Substitutions in a minibinder against the HMA domain of mercuric reductase

The target was the HMA domain of mercuric reductase from Lysinibacillus sphaericus.

Target sequence: NKFKVNISGMTCTGCEKHVESALEKIGAKNIESSYRRGEAVFELPDDIEVESAIKAIDEANYQAG

Starting binder sequence: DDLRRMILENAREMLEHAYERIVRANGESLSDEVRRERDRFVERHAERLAEKMLRDVRREGDPPEVMGKYSNRFNRAGPKSLADLERAANRLAQ

All structures and binding effects here are computed estimates that would still need testing at the bench.

1. The first round changed the binder's asparagine 10 to tryptophan and methionine 14 to tyrosine in helix 1, and serine 71 to proline in helix 3. The starting design had no reliable placement on the target, so the old residues had no assignable contacts. Predicted binding stayed put, the placement remained uncertain, and the start was kept.

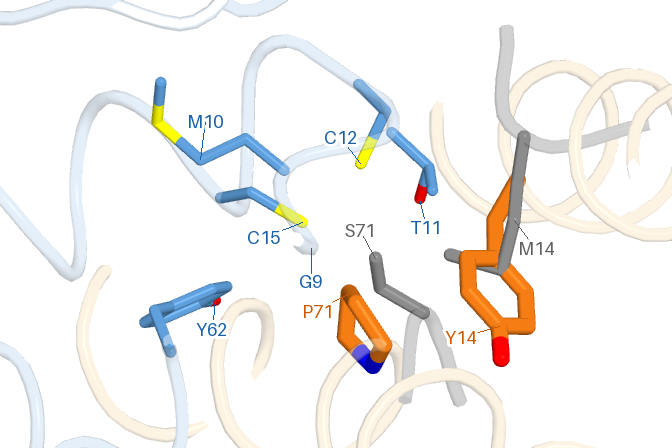
Serine 71 to proline and methionine 14 to tyrosine, with old side chains gray, new ones orange, and target residues including Thr11 and Cys12 blue. These views use one predicted model apiece and draw its polar contacts as dashes; the description keeps to bonds found in a majority of the models.

2. In binder helix 3, proline 64 went to phenylalanine, glycine 68 to histidine and arginine 76 to lysine. The binder bearing these was predicted to perform as poorly as the start, with no trustworthy contacts.

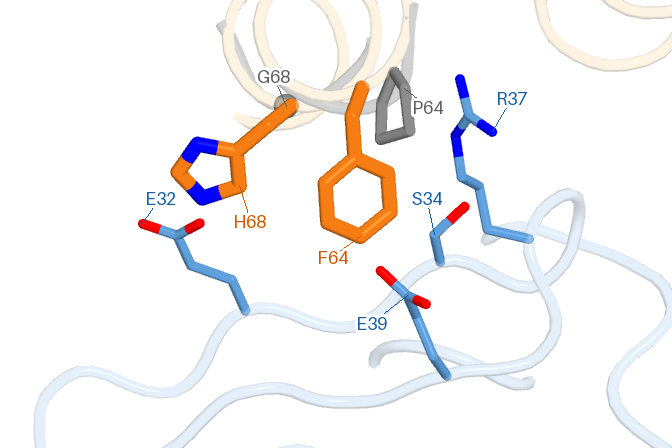
Proline 64 to phenylalanine and glycine 68 to histidine, old binder overlaid on the new pose, with target Glu32, Ser34, Arg37 and Glu39.

3. This round changed glutamate 13 to valine and histidine 17 to asparagine in binder helix 1, and proline 64 to glutamine in helix 3. Modelled engagement of the target persisted unchanged, still without a settled orientation.

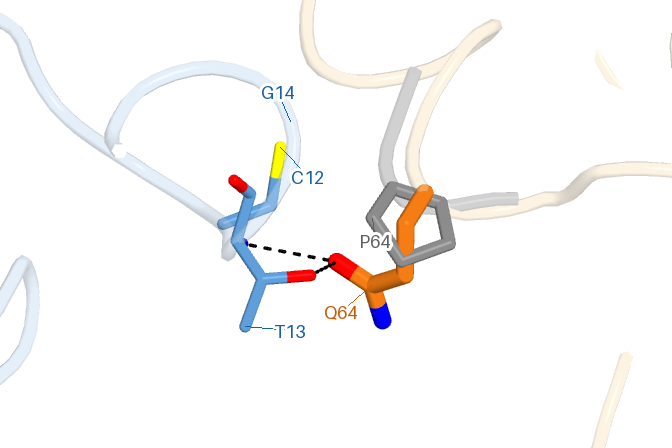
Proline 64 to glutamine, overlaid on the new pose, with target Cys12, Thr13 and Gly14.

4. Binder helix 3 received glutamate 65 to serine, asparagine 72 to tyrosine and arginine 76 to glutamine. Predicted binding stayed poor. Removing two charges and adding an aromatic ring produced no dependable interface.

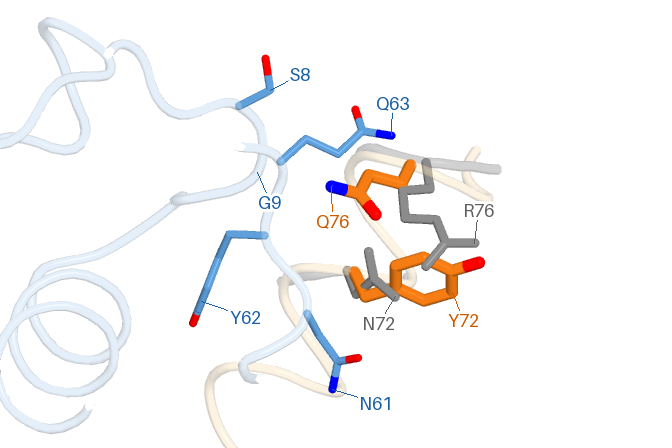
Arginine 76 to glutamine and asparagine 72 to tyrosine, with target Asn61, Tyr62 and Gln63.

5. Arginine 76 to lysine, which preserves a positive charge in binder helix 3, was tried alone. In the predictions, this binder performed like the start and was equally hard to place.

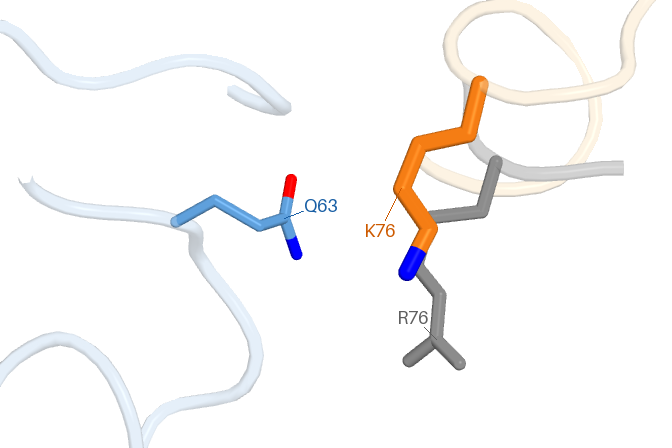
Arginine 76 to lysine, with target Gln63.

6. Glutamate 13 to threonine in binder helix 1 came with glutamate 65 to tyrosine and asparagine 75 to serine in helix 3. Computed engagement remained poor, with no credible contacts to interpret.

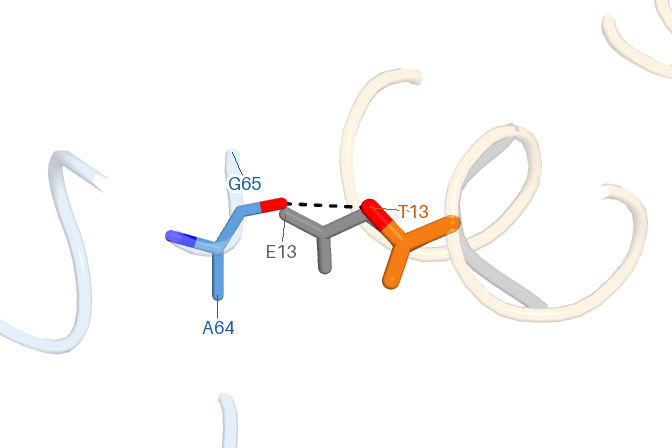
Glutamate 13 to threonine, overlaid on the new pose, with target Ala64 and Gly65.

7. Glutamate 16 to isoleucine exchanged an acid for a branched hydrophobic group in binder helix 1. Expected binding did not move, and the docking stayed unresolved.

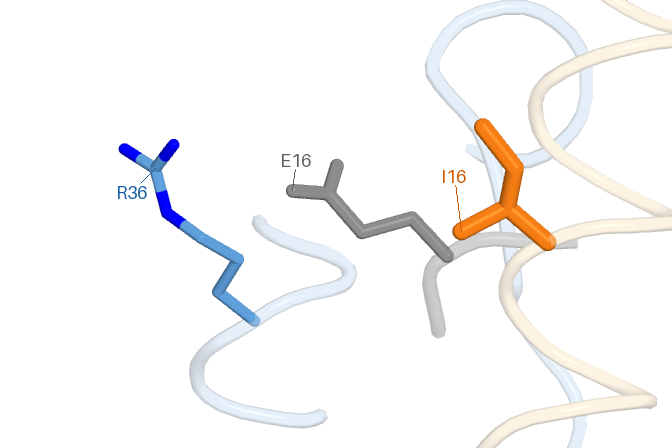
Glutamate 16 to isoleucine, with target Arg36.

8. This round combined asparagine 10 to leucine and glutamate 16 to tyrosine in binder helix 1 with glutamate 65 to glutamine in helix 3. The resulting binder was predicted to match the start, again lacking a clear binding mode.

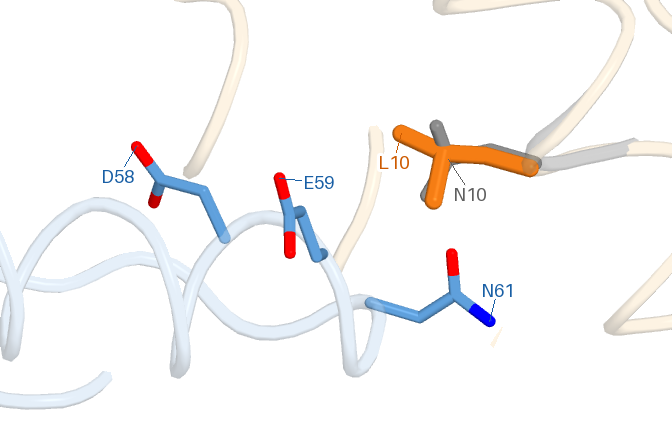
Asparagine 10 to leucine, overlaid on the new pose, with target Asp58, Glu59 and Asn61.

9. Histidine 17 went to tyrosine in binder helix 1, alongside proline 64 to phenylalanine and serine 71 to histidine in helix 3. Predicted engagement was as poor as before. These aromatic side chains together did not settle the binder on a site.

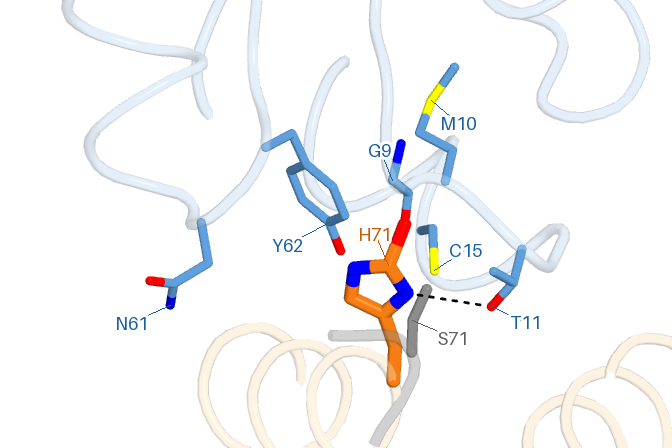
Serine 71 to histidine, with target Gly9, Thr11, Asn61 and Tyr62.

10. The substitutions were glutamate 13 to methionine in binder helix 1, and methionine 67 to tyrosine and serine 71 to valine in helix 3. Computed binding stayed level, and the added nonpolar surface yielded no convincing complex.

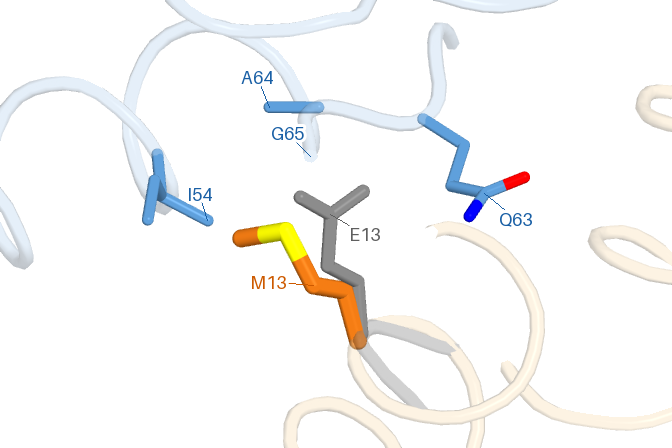
Glutamate 13 to methionine, overlaid on the new pose, with target Ile54, Gln63, Ala64 and Gly65.

11. Methionine 14 to phenylalanine in binder helix 1 accompanied proline 64 to phenylalanine and asparagine 75 to arginine in helix 3. This binder was predicted to fare like the start, which remained the best design so far. Since neither could be placed reliably, the tie did not show that the substitutions were harmless.

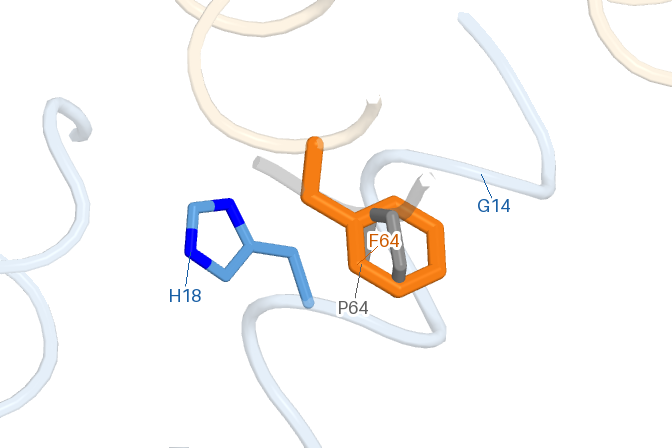
Proline 64 to phenylalanine, with target Gly14 and His18.

12. Histidine 17 went to phenylalanine and arginine 21 to lysine in binder helix 1, and glutamate 65 to glycine in helix 3. Predicted engagement intensified, and all three were carried forward. A defined interface appeared, with binder Phe17 lying against target loop residues Thr11, Tyr35 and Arg36. Binder Lys21 made no consistent contact, and Gly65 only grazed target His18. A nonpolar ring plausibly suited the threonine methyl, tyrosine ring and arginine stalk, but Phe17 was never tested alone. The similar tyrosine had brought no gain in round 9, perhaps because of its hydroxyl or the accompanying substitutions.

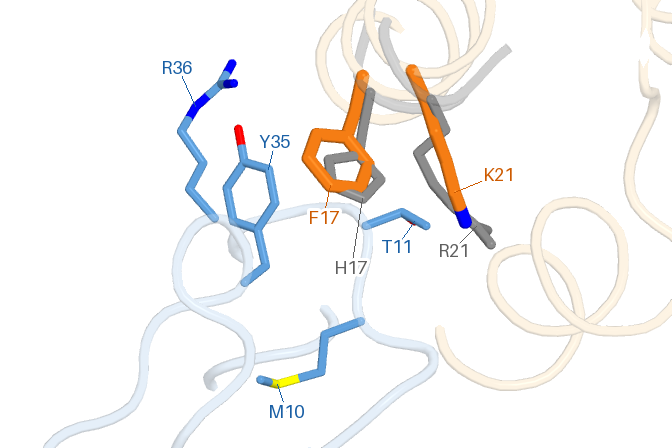
Histidine 17 to phenylalanine and arginine 21 to lysine, with target Met10, Thr11, Tyr35 and Arg36.

13. In binder helix 1, aspartate 2 went to arginine, methionine 6 to glutamate and alanine 18 to isoleucine. None of the old residues had touched the target consistently. Predicted binding went up, making this the best design so far. Binder Ile18 rested against target Thr11, Glu6 brushed target Lys17, and Arg2 found no steady partner. The larger isoleucine may have extended the nonpolar cover over Thr11, although the charge changes could also have contributed.

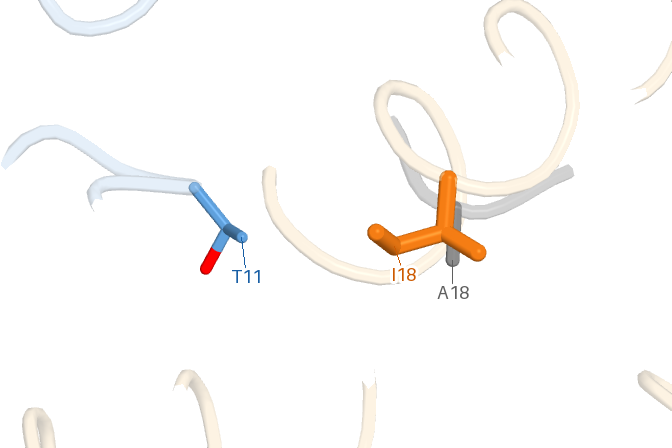
Alanine 18 to isoleucine, with target Thr11.

14. Binder helix 3 received proline 64 to asparagine, glycine 68 to phenylalanine and asparagine 72 to glutamine. Pro64 had rested on target His18 and hydrogen-bonded to it through its own backbone, Gly68 had grazed target Tyr62, and Asn72 had hydrogen-bonded to the backbone of target Asn61. This binder was predicted to perform about like the best design so far and was not kept. Phe68 lay against target Asn61 and Tyr62, but both hydrogen bonds disappeared, though Asn64 still touched His18. Binder Glu13 and Met67 gained contact with target Tyr35 and Cys12 respectively, while binder Met14 left target Thr11. Gains and losses may have cancelled.

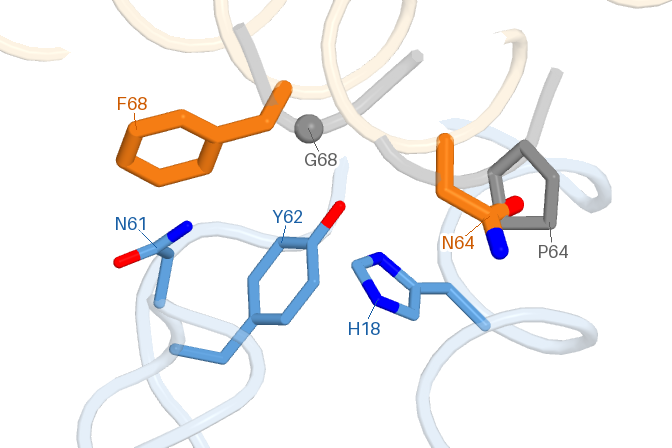
Glycine 68 to phenylalanine and proline 64 to asparagine, with target His18, Asn61 and Tyr62.

15. This round changed the binder's asparagine 10 to tryptophan, glutamate 13 to histidine and proline 64 to leucine. Asn10 and Glu13 had both touched target Cys12 and hydrogen-bonded to target Thr13, while Pro64 sat on target His18. Modelled engagement waned, and the variant was dropped. Trp10 contacted target Cys12 and Gly14, His13 contacted target Cys12, Thr13 and Tyr35, and neither kept a hydrogen bond to Thr13. Leu64 retained His18 and added target Gly14 and Lys17. Elsewhere, binder Glu6 gained a salt bridge to Lys17 and Met67 reached target Cys12 and Cys15, but Phe17 lost target Arg36. The added contacts apparently could not replace the hydrogen bonds.

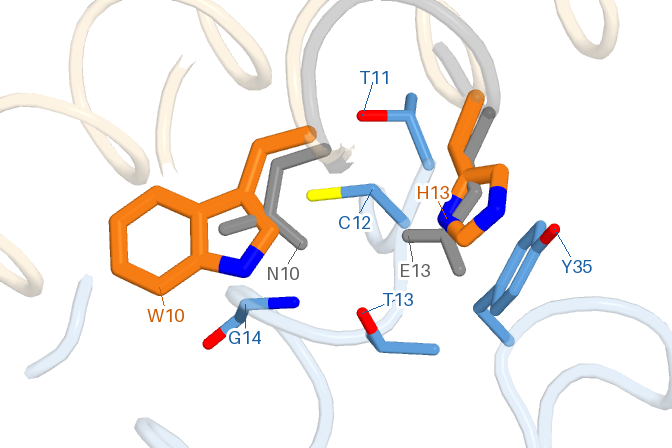
Glutamate 13 to histidine and asparagine 10 to tryptophan, with target Cys12, Thr13, Gly14 and Tyr35.

16. The binder's asparagine 10 went to tyrosine, methionine 14 to glutamine and serine 71 to threonine. Asn10 had engaged target Cys12 and Thr13, Met14 had covered target Thr11 and Cys12, and Ser71 had hydrogen-bonded to Thr11 and the backbone of target Gly9. Predicted binding went down sharply, and the substitutions were discarded. The binder could no longer be placed reliably, so no new contacts explained the drop. Crowding at positions 10 and 71, or polarity at 14, may have spoiled the fit around the target loop.

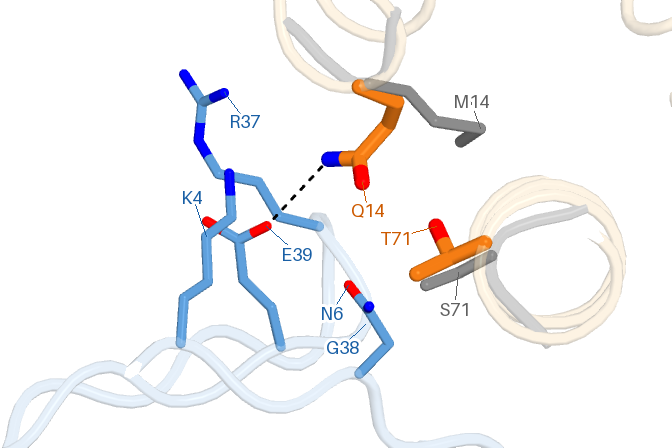
Serine 71 to threonine and methionine 14 to glutamine, overlaid on the new pose, with target Lys4, Asn6, Arg37 and Glu39.

17. Methionine 67 to aspartate replaced a binder helix 3 residue that had leaned on target Gly14. The binder bearing it was predicted to roughly match the best design so far, which was retained. Asp67 touched target His18 and Asn61, hydrogen-bonding to the latter. Binder Pro64 shifted from target His18 to Ser21, binder Val66 met target Cys12, and Glu6 paired with target Lys17. However, binder Glu16 lost its salt bridge to target Arg36, and Ser71 its hydrogen bond to target Thr11. This looked like an even trade.

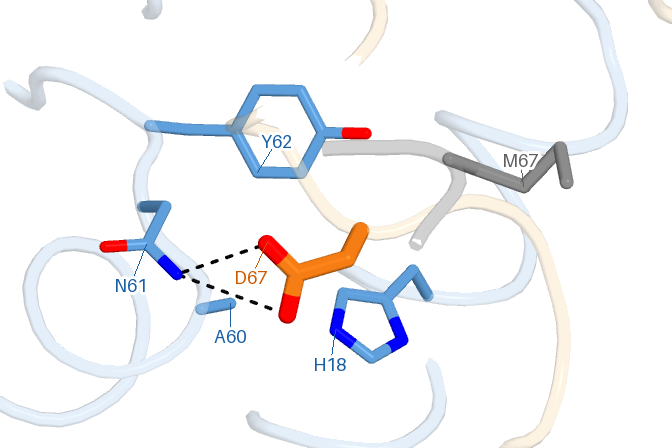
Methionine 67 to aspartate, overlaid on the new pose, with target His18, Ala60, Asn61 and Tyr62.

18. Glutamate 9 to lysine reversed a charge in binder helix 1, where the old residue had no lasting target contact. Predicted engagement intensified greatly, and the substitution was carried forward. Lys9 hydrogen-bonded to target Thr13, and binder Pro64 gained contact with target Lys17. Because it came alone, this substitution earned the credit. Lysine's long chain probably brought a hydrogen bond donor within reach of the threonine, and it may also have eased repulsion among the binder's own acidic residues, with Glu6 and Glu13 a helical turn to either side.

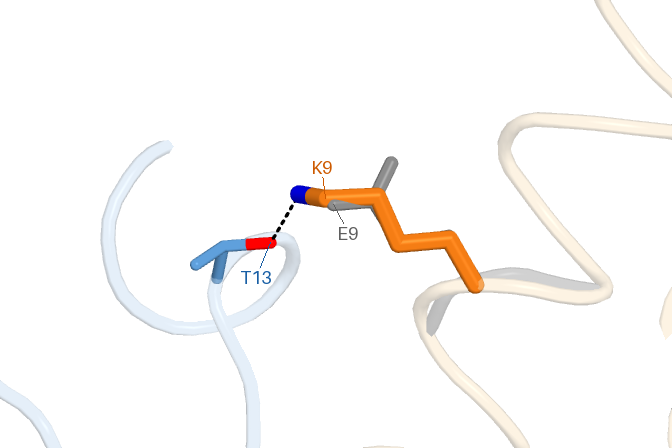
Glutamate 9 to lysine, with target Thr13.

19. The binder's methionine 14 went to tyrosine, glycine 65 to asparagine and methionine 67 to tyrosine. Met14 had covered target Thr11 and Cys12, Gly65 had skimmed target His18, and Met67 had rested on target Gly14. Computed binding fell steeply, and the variant was set aside. Tyr14 kept only Thr11, Asn65 brushed target His18 and Asn61, and Tyr67 touched Cys12 and Gly14. Binder Phe17, Ile18 and Pro64 lost target Arg36, Thr11 and Lys17 respectively. Meanwhile, binder Asn10 hydrogen-bonded to the Gly14 backbone, Pro64's backbone bonded to His18, and Glu13 reached target Tyr35. The bulky rings may have displaced neighboring packing, though no substitution was isolated.

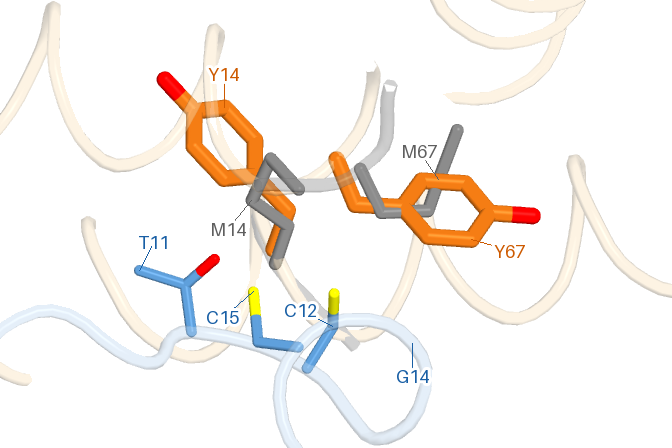
Methionine 67 to tyrosine and methionine 14 to tyrosine, with target Thr11, Cys12, Gly14 and Cys15.

The best design overall came from round 18 and also carried the substitutions of rounds 12 and 13. It was predicted to bind far better than the start, with a confidently modelled interface.

Final binder sequence: DRLRREILKNAREMLEFIYEKIVRANGESLSDEVRRERDRFVERHAERLAEKMLRDVRREGDPPGVMGKYSNRFNRAGPKSLADLERAANRLAQ

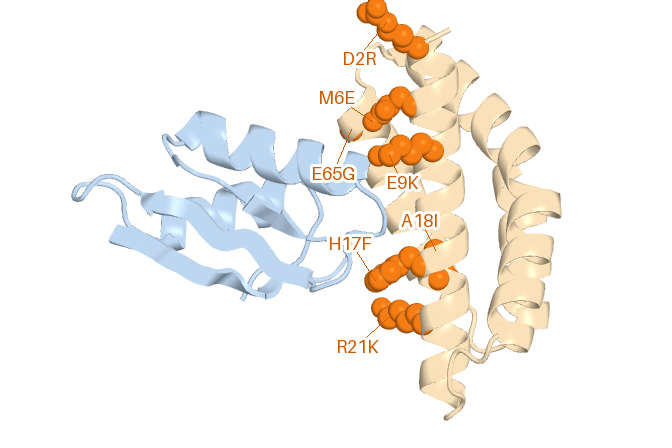
The whole final complex, with the target pale blue, the binder pale orange and side chains that differ from the start as orange spheres.

The predictions favored nonpolar cover over the target's Thr11 and Cys12 loop, surrounded by polar partners. In binder helix 1, that cover came from a flexible methionine at 14, an aromatic phenylalanine at 17 that also reached target Tyr35 and Arg36, and a branched isoleucine at 18. Binder Lys9, Asn10 and Glu13 hydrogen-bonded to target Thr13, with Lys9 the only gain shown in isolation. Acidic side chains met the target's basic ones: binder Glu6 paired with Lys17, and binder Glu16 and Glu20 with Arg36.

In binder helix 3, the models favored a small hydroxyl side chain at 71 for target Thr11 and the Gly9 backbone, which binder Asn75 also hydrogen-bonded. Binder Pro64 and Met67 lay along the target helix at Gly14, Lys17 and His18, and each was replaced in one variant with little predicted cost. The predictions argued against trading the hydrogen bonds at binder positions 10 and 13 for aromatic bulk, and against glutamine or tyrosine at 14, although both warnings came from combined substitutions.